# A nanobody against the toxin ParE1/3/4

The target was ParE1/3/4 from Enterobacterales, the toxin of a toxin–antitoxin pair.

Target sequence: MGTFTLTDDAKEDLKEVKAYSLQHWNSAITRVYLQGMRNTMQIVADNDMGIDISAETWPGILCWPYERHSFFFVRVKGVIQVIGILHQSRLPKVLLKRRPA

Starting nanobody: QVQLQESGGGLVQAGGSLRLSCAASGRTSSIRYMGWYRQAPGKEREFVATISLDLGAYYADSVKGRFTISRDNAKNTVYLQMNSLKPEDTAVYYCAAIRIIYSSGGRPFLGATIYWGQGTQVTVSS

Here is the predicted structure of the unmutated complex.
């Protein structure tokens, strides 16, 4: 059984997703959307799922789509750390500023 | 652009079996994962199973041991063998494909997009 965590940057991304969804829909739709995203992160954590985007970012970065977004993560021993959540219209290269020093 | 066409749904008694198929057409060479989700009335669409291009298969806990996903890469087709069906498996089953989007030169990854089929009804009667 895997686990997932979010970096501070990813938590901020999630707040932006929530804010956008509340602006354009309602709290019930937003709750379902965010719950579905968390459920998807759990499924990805439980399994060896992920699309390797190291070439566009840095070594070890994986991604997985959920509805209109993708989340980006690193995996260590069945734990994933989500480092970003981007709307599908945005390029993964925007994550480069989040690379650990 | 990817088009997904499901088939194989229907009505079956509890304990029975069905085999779903989903054929992909269009820009299929960049499909990395194919899989199945389902949605029962009044419930959220939920993950069922997915299989990678390298044939790694992954399942939701609720279907492990009963469902088997397989993939024919030459035909761009994914299959879901559903055994020991229960009434709670009743849902519309949607084929899903994750396509990797590259720029015209194939170098920069531009994103990953999930494509959905139109769905096929599976009804399991008691």
């Amino acid at each position: 059984m895997g686990t997932f965590t979010l970096t501070d940057d990813a938590k901020e991304d999630l707040k932006e997703v929530k804010a956008y969804s509340l602006q354009h829909w309602n709290s019930a739709i937003t709750r379902v959307y965010l719950q579905g995203m968390r459920n998807t992160m759990q499924i990805v954590a439980d399994n060896d799922m992920g699309i390797d985007i190291s070439a566009e970012t840095w070594p070890g970065i994986l991604c997985w789509p959920y509805e209109r977004h993708s989340f980006f993560f690193v995996r260590v021993k069945g734990v994933i750390q989500v480092i970003g959540i981007l709307h599908q219209s945005r390029l993964p290269k925007v994550l480069l500023k989040r690379r650990p020093a | 652009q990817v088009q997904l066409q499901e088939s194989g749904g229907g009505l079956v008694q509890a304990g029975g079996s069905l085999r779903l198929s989903c054929a992909a057409s269009g820009r299929t060479s960049s499909i990395r994962y194919m899989g199945w989700y389902r949605q029962a009335p009044g419930k959220e669409r939920e993950f069922v199973a997915t299989i990678s291009l390298d044939l790694g298969a992954y399942y939701a806990d609720s279907v492990k041991g009963r469902f088997t996903i397989s993939r024919d890469n030459a035909k761009n087709t994914v299959y879901l063998q559903m055994n020991s069906l229960k009434p709670e498996d009743t849902a519309v089953y949607y084929c899903a494909a994750i396509r990797i989007i590259y720029s015209s030169g194939g170098r920069p990854f531009l994103g990953a997009t999930i494509y959905w089929g139109q769905g096929t009804q599976v009804t399991v009667s008691s």

The site on the toxin comprised a loop bearing Asp48, Met49, Gly50 and Ile51, a strand bearing Cys63, Trp64 and Pro65, and additional residues including Glu56, Gln88 and Pro92. Numbering is sequential along each chain, not by an antibody scheme.

All structures and binding effects were predicted computationally, not measured in a laboratory. Each variant was compared with the template, the best design up to that point. Mutated positions always belong to the nanobody.

## Ile100Tyr/Thr113Arg

Ile100Tyr/Thr113Arg was predicted to tighten binding. In CDR3, Tyr100 kept isoleucine's contact with target Ile51 and added Ile53, Glu56 and Cys63, while binder Phe109 stopped packing against Ile53 and Glu56. Arg113 hydrogen-bonded to the backbone of target Gln88, which threonine had only grazed. Either mutation could have helped, and both entered the template.

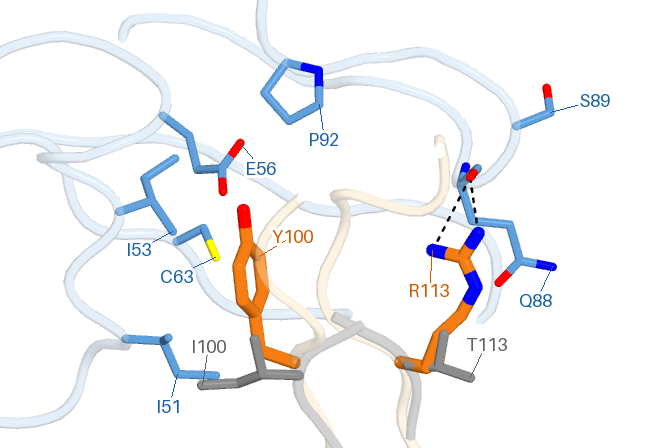
Ile100Tyr/Thr113Arg near target Ile51, Glu56 and Gln88, with old side chains gray, new ones orange and target residues blue. Dashes in these pictures mark polar contacts in a single prediction; a bond that most other predictions lack is treated as absent in the text.

## Tyr58Arg/Leu110Lys

For Tyr58Arg/Leu110Lys, the prediction was sharply reduced binding. Tyr58 in CDR2 had covered target Asn47, Asp48 and Met49, and Leu110 in CDR3 had met target Leu91 and Pro92. No reliable pose emerged, but charged replacements plausibly spoiled this packing.

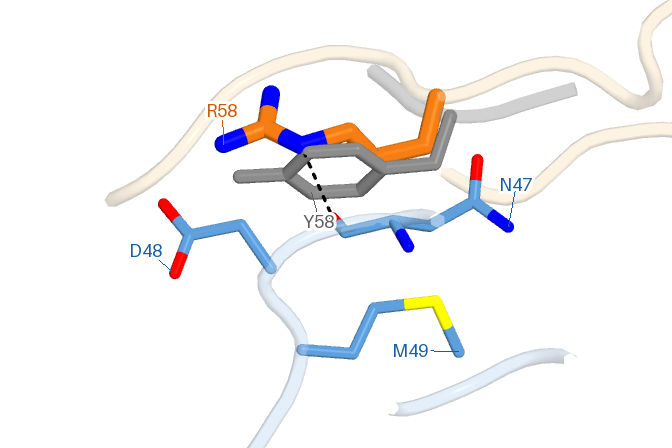
Tyr58Arg beside target Asn47, Asp48 and Met49.

## Ile98Val/Ser103Asp

The Ile98Val/Ser103Asp variant was modelled as neither stronger nor weaker, and was not retained. In CDR3, the smaller valine preserved contact with target Trp64 and Pro65. Aspartate gave up serine's hydrogen bonds to target Glu56, suggesting that they were dispensable.

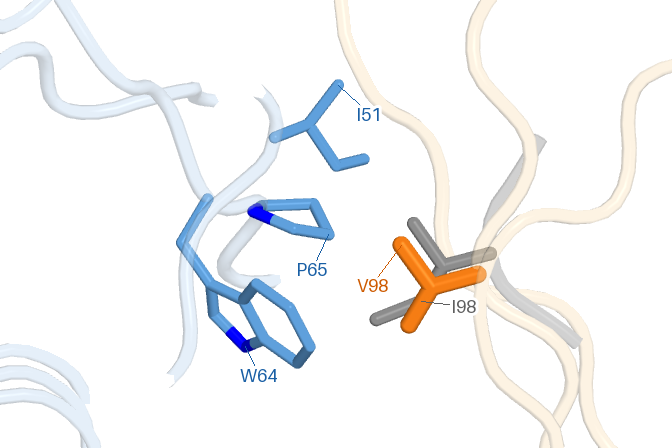
Ile98Val beside target Ile51, Trp64 and Pro65.

## Ala112Gly/Arg113His

Ala112Gly/Arg113His was predicted to leave a poorer binder. In CDR3, glycine lost alanine's packing against target Pro65 and its backbone hydrogen bond to target Ser70. His113 still hydrogen-bonded to target Gln88, so the missing methyl group was the likelier cause.

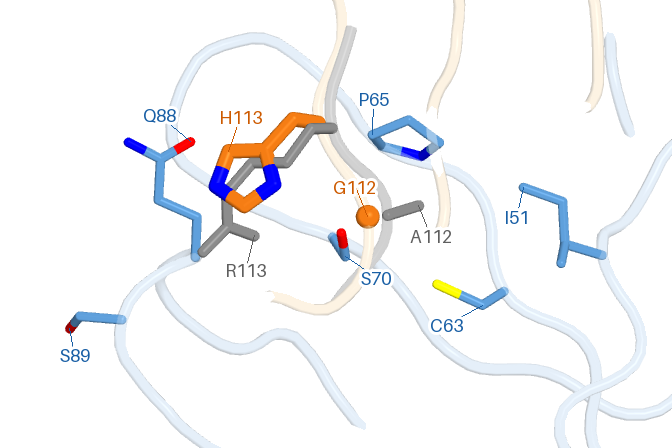
Ala112Gly/Arg113His near target Pro65, Ser70 and Gln88.

## Tyr33Asn/Ile98Val

Tyr33Asn/Ile98Val was computed to be strongly affinity-reducing, and the complex could not be placed with confidence. Tyr33 in CDR1 had lain against target Ile51 and Trp64 and hydrogen-bonded to the Gly50 backbone. Since Val98 had been tolerated, suspicion fell on the lost tyrosine.

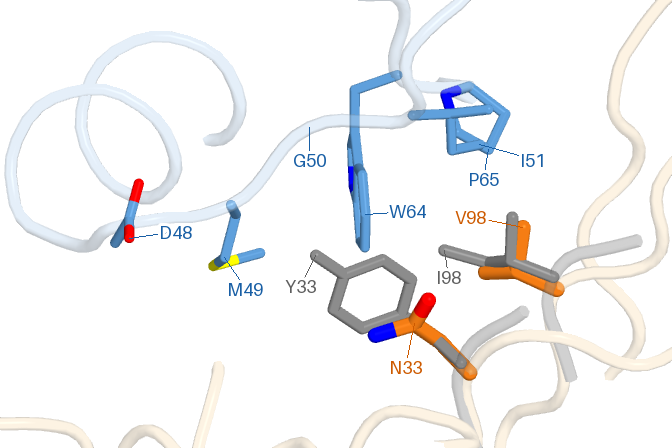
Tyr33Asn/Ile98Val near target Gly50, Ile51 and Trp64.

## Ile98Leu/Ile114Leu

Ile98Leu/Ile114Leu made predicted binding much looser. Both CDR3 isoleucines had rested on target Pro65, and Ile98 also on Trp64. Leucine is similarly hydrophobic but branches differently, so shape probably mattered, although there was no trustworthy pose to show how.

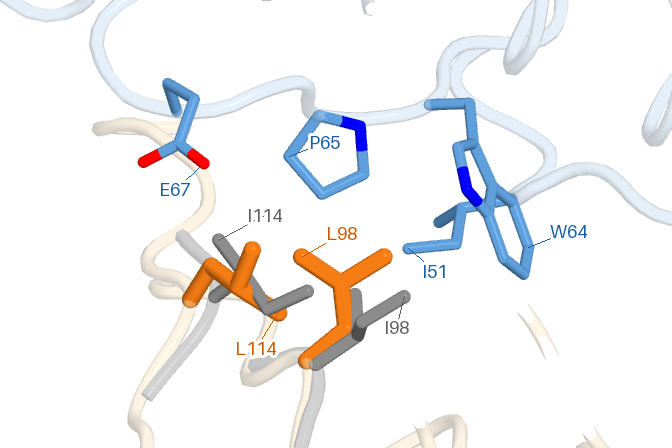
Ile98Leu/Ile114Leu laid onto the template's pose, near target Trp64 and Pro65.

## Gly56Arg/Tyr100Pro

For Gly56Arg/Tyr100Pro, the prediction was enhanced binding. Arg56 in CDR2 formed a salt bridge with target Asp48, where glycine had made no stable contact. Pro100 kept only target Ile51 among tyrosine's partners, but binder Phe109 regained its packing against target Ile53 and Glu56. Charge pairing, a stiffer loop or both may have helped. This variant became the template.

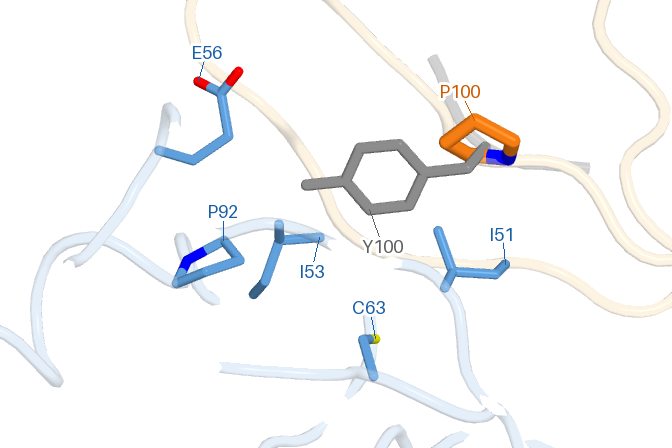
Tyr100Pro near target Ile51, Ile53 and Glu56.

## Tyr58Asn/Ala112Phe

The Tyr58Asn/Ala112Phe variant was modelled as far weaker. Asn58 kept the hydrogen bond to the target Asp48 backbone but no longer packed against that residue. Phe112 reached target Ile51, Ile53 and Cys63 and lost the Ser70 bond. Binder Tyr33 and Thr50 left target Met49, and binder Pro100 left Ile51, suggesting a wider disturbance of the fit.

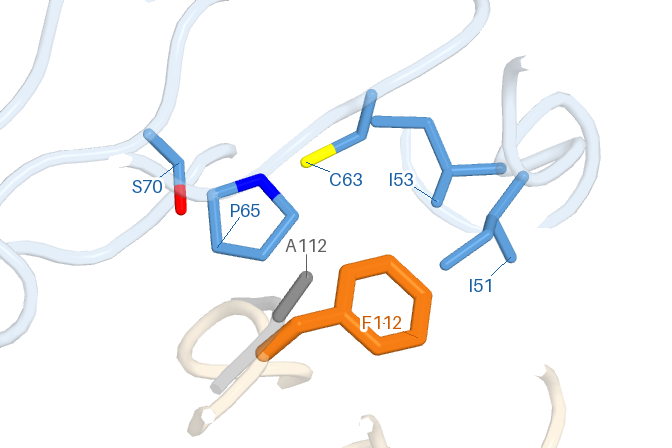
Ala112Phe near target Ile51, Cys63, Pro65 and Ser70.

## Tyr33Asn/Leu110Phe

Tyr33Asn/Leu110Phe was expected to leave a much poorer binder. Asn33 retained target Trp64 but lost tyrosine's hold on Met49, Gly50 and Ile51. Phe110 settled against target Leu91, which leucine had only brushed, yet apparently could not compensate.

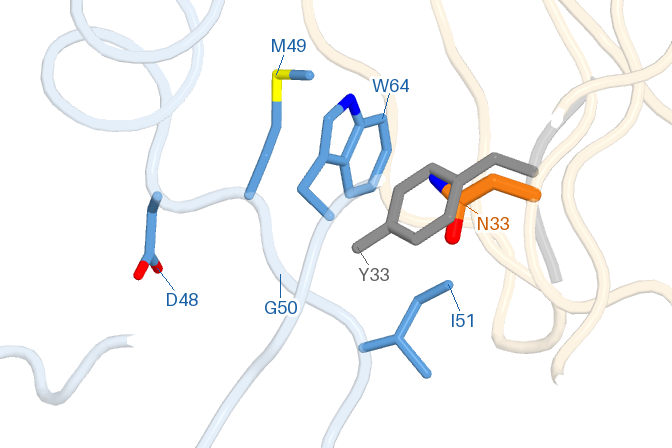
Tyr33Asn beside target Met49, Gly50, Ile51 and Trp64.

## Leu110Gln/Ala112His

Leu110Gln/Ala112His was computed to be affinity-reducing. Gln110 lay against target Leu91, while His112 exchanged alanine's contacts with target Pro65 and Ser70 for Ile51 and Cys63. As with Phe112, binder Tyr33 lost target Met49 and binder Pro100 lost Ile51, consistent with crowding by a ring.

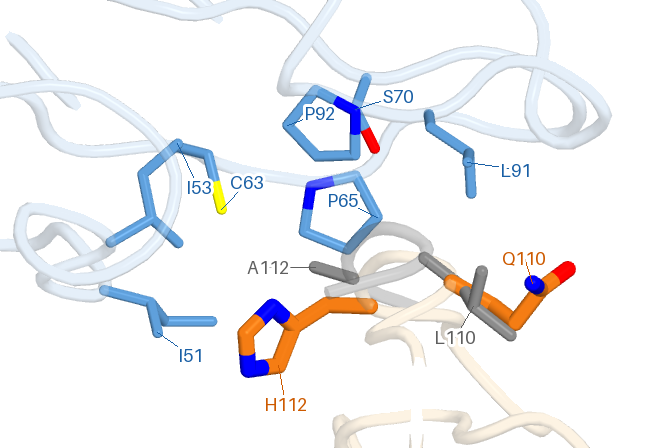
Leu110Gln/Ala112His near target Ile51, Cys63 and Leu91.

## Tyr102His/Arg113Gly

Tyr102His/Arg113Gly made predicted binding neither tighter nor looser, and the template stood. His102 in CDR3 lost tyrosine's contact with target Glu56, and Gly113 lost the bond to target Gln88. New contacts from binder Ile101 and Ala112 to Gln88 may have made up the difference.

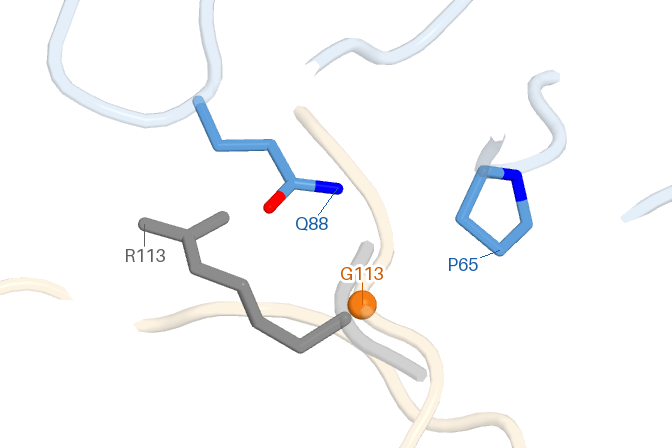
Arg113Gly beside target Pro65 and Gln88.

## Ile98His/Gly111Asp

For Ile98His/Gly111Asp, the prediction was greatly reduced binding, without a dependable pose. A polar ring probably suited target Trp64 and Pro65 less well than isoleucine. Adding charge in CDR3 where Gly111 had skimmed target Pro92 may also have hurt.

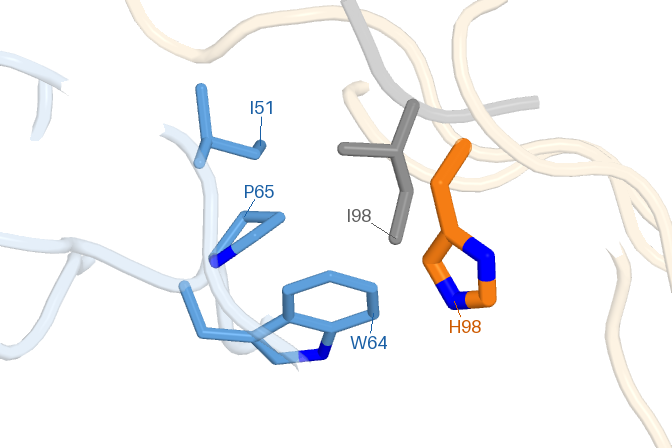
Ile98His beside target Ile51, Trp64 and Pro65.

## Tyr33Lys/Arg107Phe

The Tyr33Lys/Arg107Phe variant was modelled as far weaker, and its placement was uncertain. It removed both the ring that had spanned the target's loop and Trp64, and the CDR3 arginine that had formed a salt bridge with target Glu56. Either loss could have contributed.

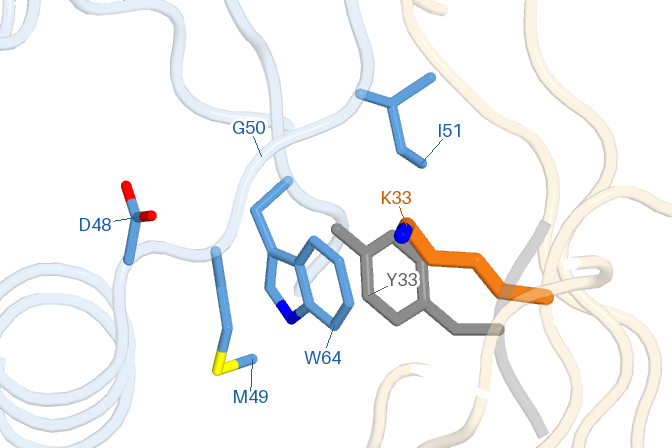
Tyr33Lys beside target Met49, Gly50, Ile51 and Trp64.

## Ile98Val/Arg99Ala

Ile98Val/Arg99Ala was predicted to give a better binder and became the template. Val98 kept target Trp64 and Pro65 and added Ile51, which CDR3 position 99 only grazed before and after. Valine had earlier appeared in a neutral pair, so Ala99 or the altered template may have mattered; the contacts did not settle which.

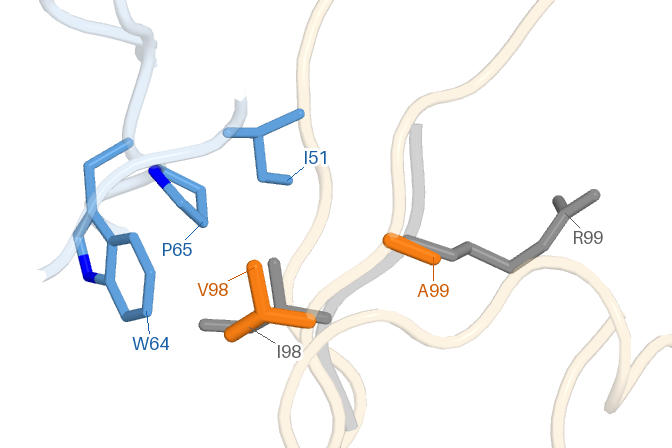
Ile98Val/Arg99Ala near target Ile51, Trp64 and Pro65.

## Arg107Leu/Gly111Ala

Arg107Leu/Gly111Ala was computed to be affinity-reducing. Leucine gave up the salt bridge to target Glu56 and found no lasting partner. Position 111 remained peripheral, making the lost charge pair the more plausible explanation.

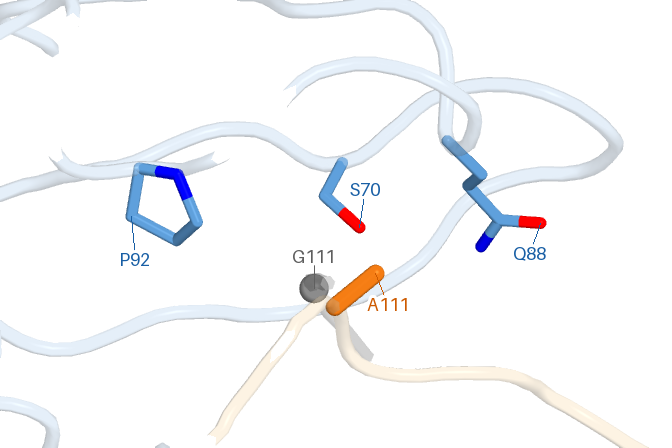
Gly111Ala near target Ser70, Gln88 and Pro92.

## Arg32Leu/Phe109Lys

Arg32Leu/Phe109Lys left predicted binding about as tight as before and was not carried forward. Leu32 in CDR1 met target Ile51, as arginine had. Lys109 lost phenylalanine's packing against target Ile53, Glu56 and Pro92, but binder Leu110 picked up target Ile53 and Thr57, perhaps standing in for the ring.

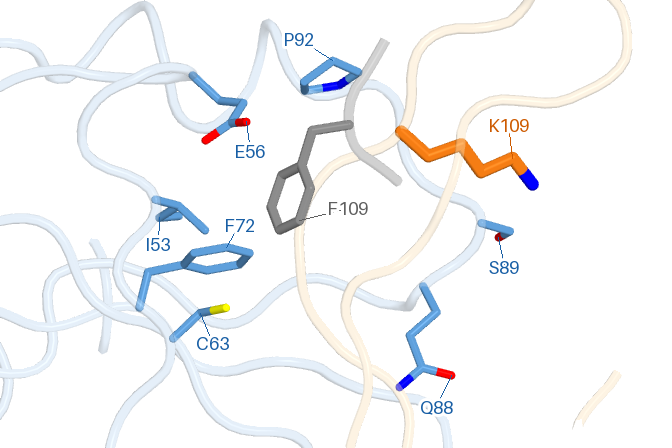
Phe109Lys near target Ile53, Glu56, Gln88 and Pro92.

## Arg32Phe/Leu110Asn

For Arg32Phe/Leu110Asn, the prediction was reduced binding. Phe32 retained target Ile51, while Asn110 traded light contacts around target Leu91 for Glu56. Binder Pro100 and Phe109 lost target Ile51 and Pro92, respectively, suggesting that CDR3 had shifted unfavorably.

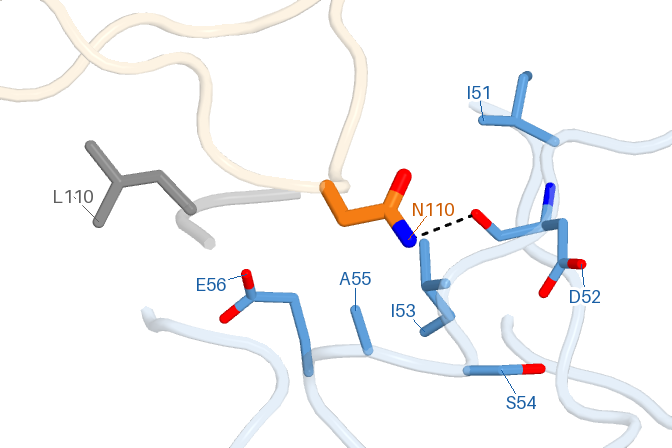
Leu110Asn near target Ile53 and Glu56, with the template laid onto the variant's pose.

## Val98Leu/Ala112Thr

The Val98Leu/Ala112Thr variant was modelled as much weaker. Leu98 kept target Trp64 and Pro65 but lost Ile51, as did binder Pro100. Thr112 gained target Ile51 while losing the Ser70 bond. Even modest enlargement seemed to upset this cluster, though the two effects could not be separated.

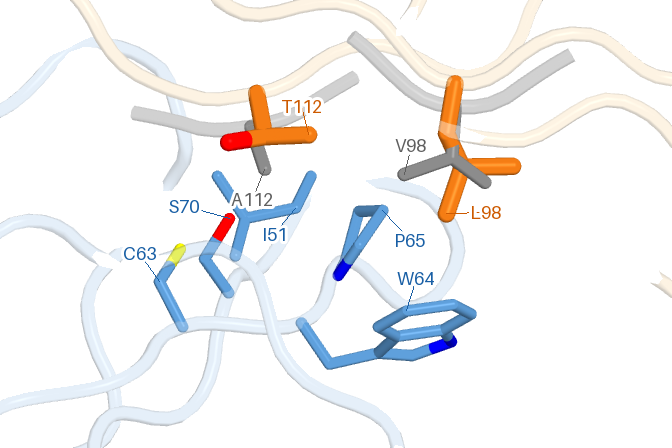
Val98Leu/Ala112Thr near target Ile51, Trp64, Pro65 and Ser70.

## The final design and the target's preferences

The best design was the template established by Ile98Val/Arg99Ala. Relative to the start it carried Gly56Arg/Ile98Val/Arg99Ala/Ile100Pro/Thr113Arg, and it was predicted to bind far better, with a confidently modelled interface.

Final nanobody: QVQLQESGGGLVQAGGSLRLSCAASGRTSSIRYMGWYRQAPGKEREFVATISLDLRAYYADSVKGRFTISRDNAKNTVYLQMNSLKPEDTAVYYCAAVAPIYSSGGRPFLGARIYWGQGTQVTVSS

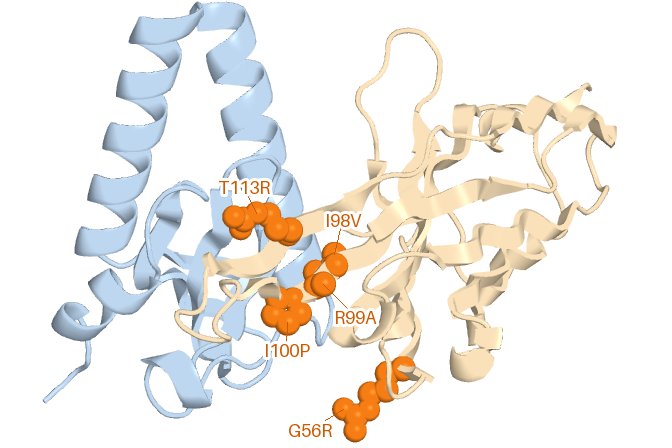
The final complex, with the target pale blue, the nanobody pale orange and side chains that differ from the start as orange spheres.

Because mutations came in pairs, preferences at single positions remained inferences. The predictions favored tyrosines at binder positions 33 and 58, which combined packing with hydrogen bonds to the backbone of the target's loop. Over target Ile51, Trp64 and Pro65, they favored closely fitted nonpolar residues: valine or isoleucine at 98, proline at 100, alanine at 112 and isoleucine at 114.

The target's acidic residues appeared to reward arginine, at binder position 107 for Glu56 and possibly at 56 for Asp48, although that bridge was not among the final model's main contacts. Binder Arg32, Tyr102, Phe109 and Arg113 could be replaced without net predicted loss when other contacts formed.

The predictions disfavored asparagine or charged replacements for Tyr33 and Tyr58, leucine or histidine at 98, glycine or larger side chains in place of Ala112, and loss of the charge at 107. Every variant that replaced Leu110 also fared worse, making leucine the safer choice there.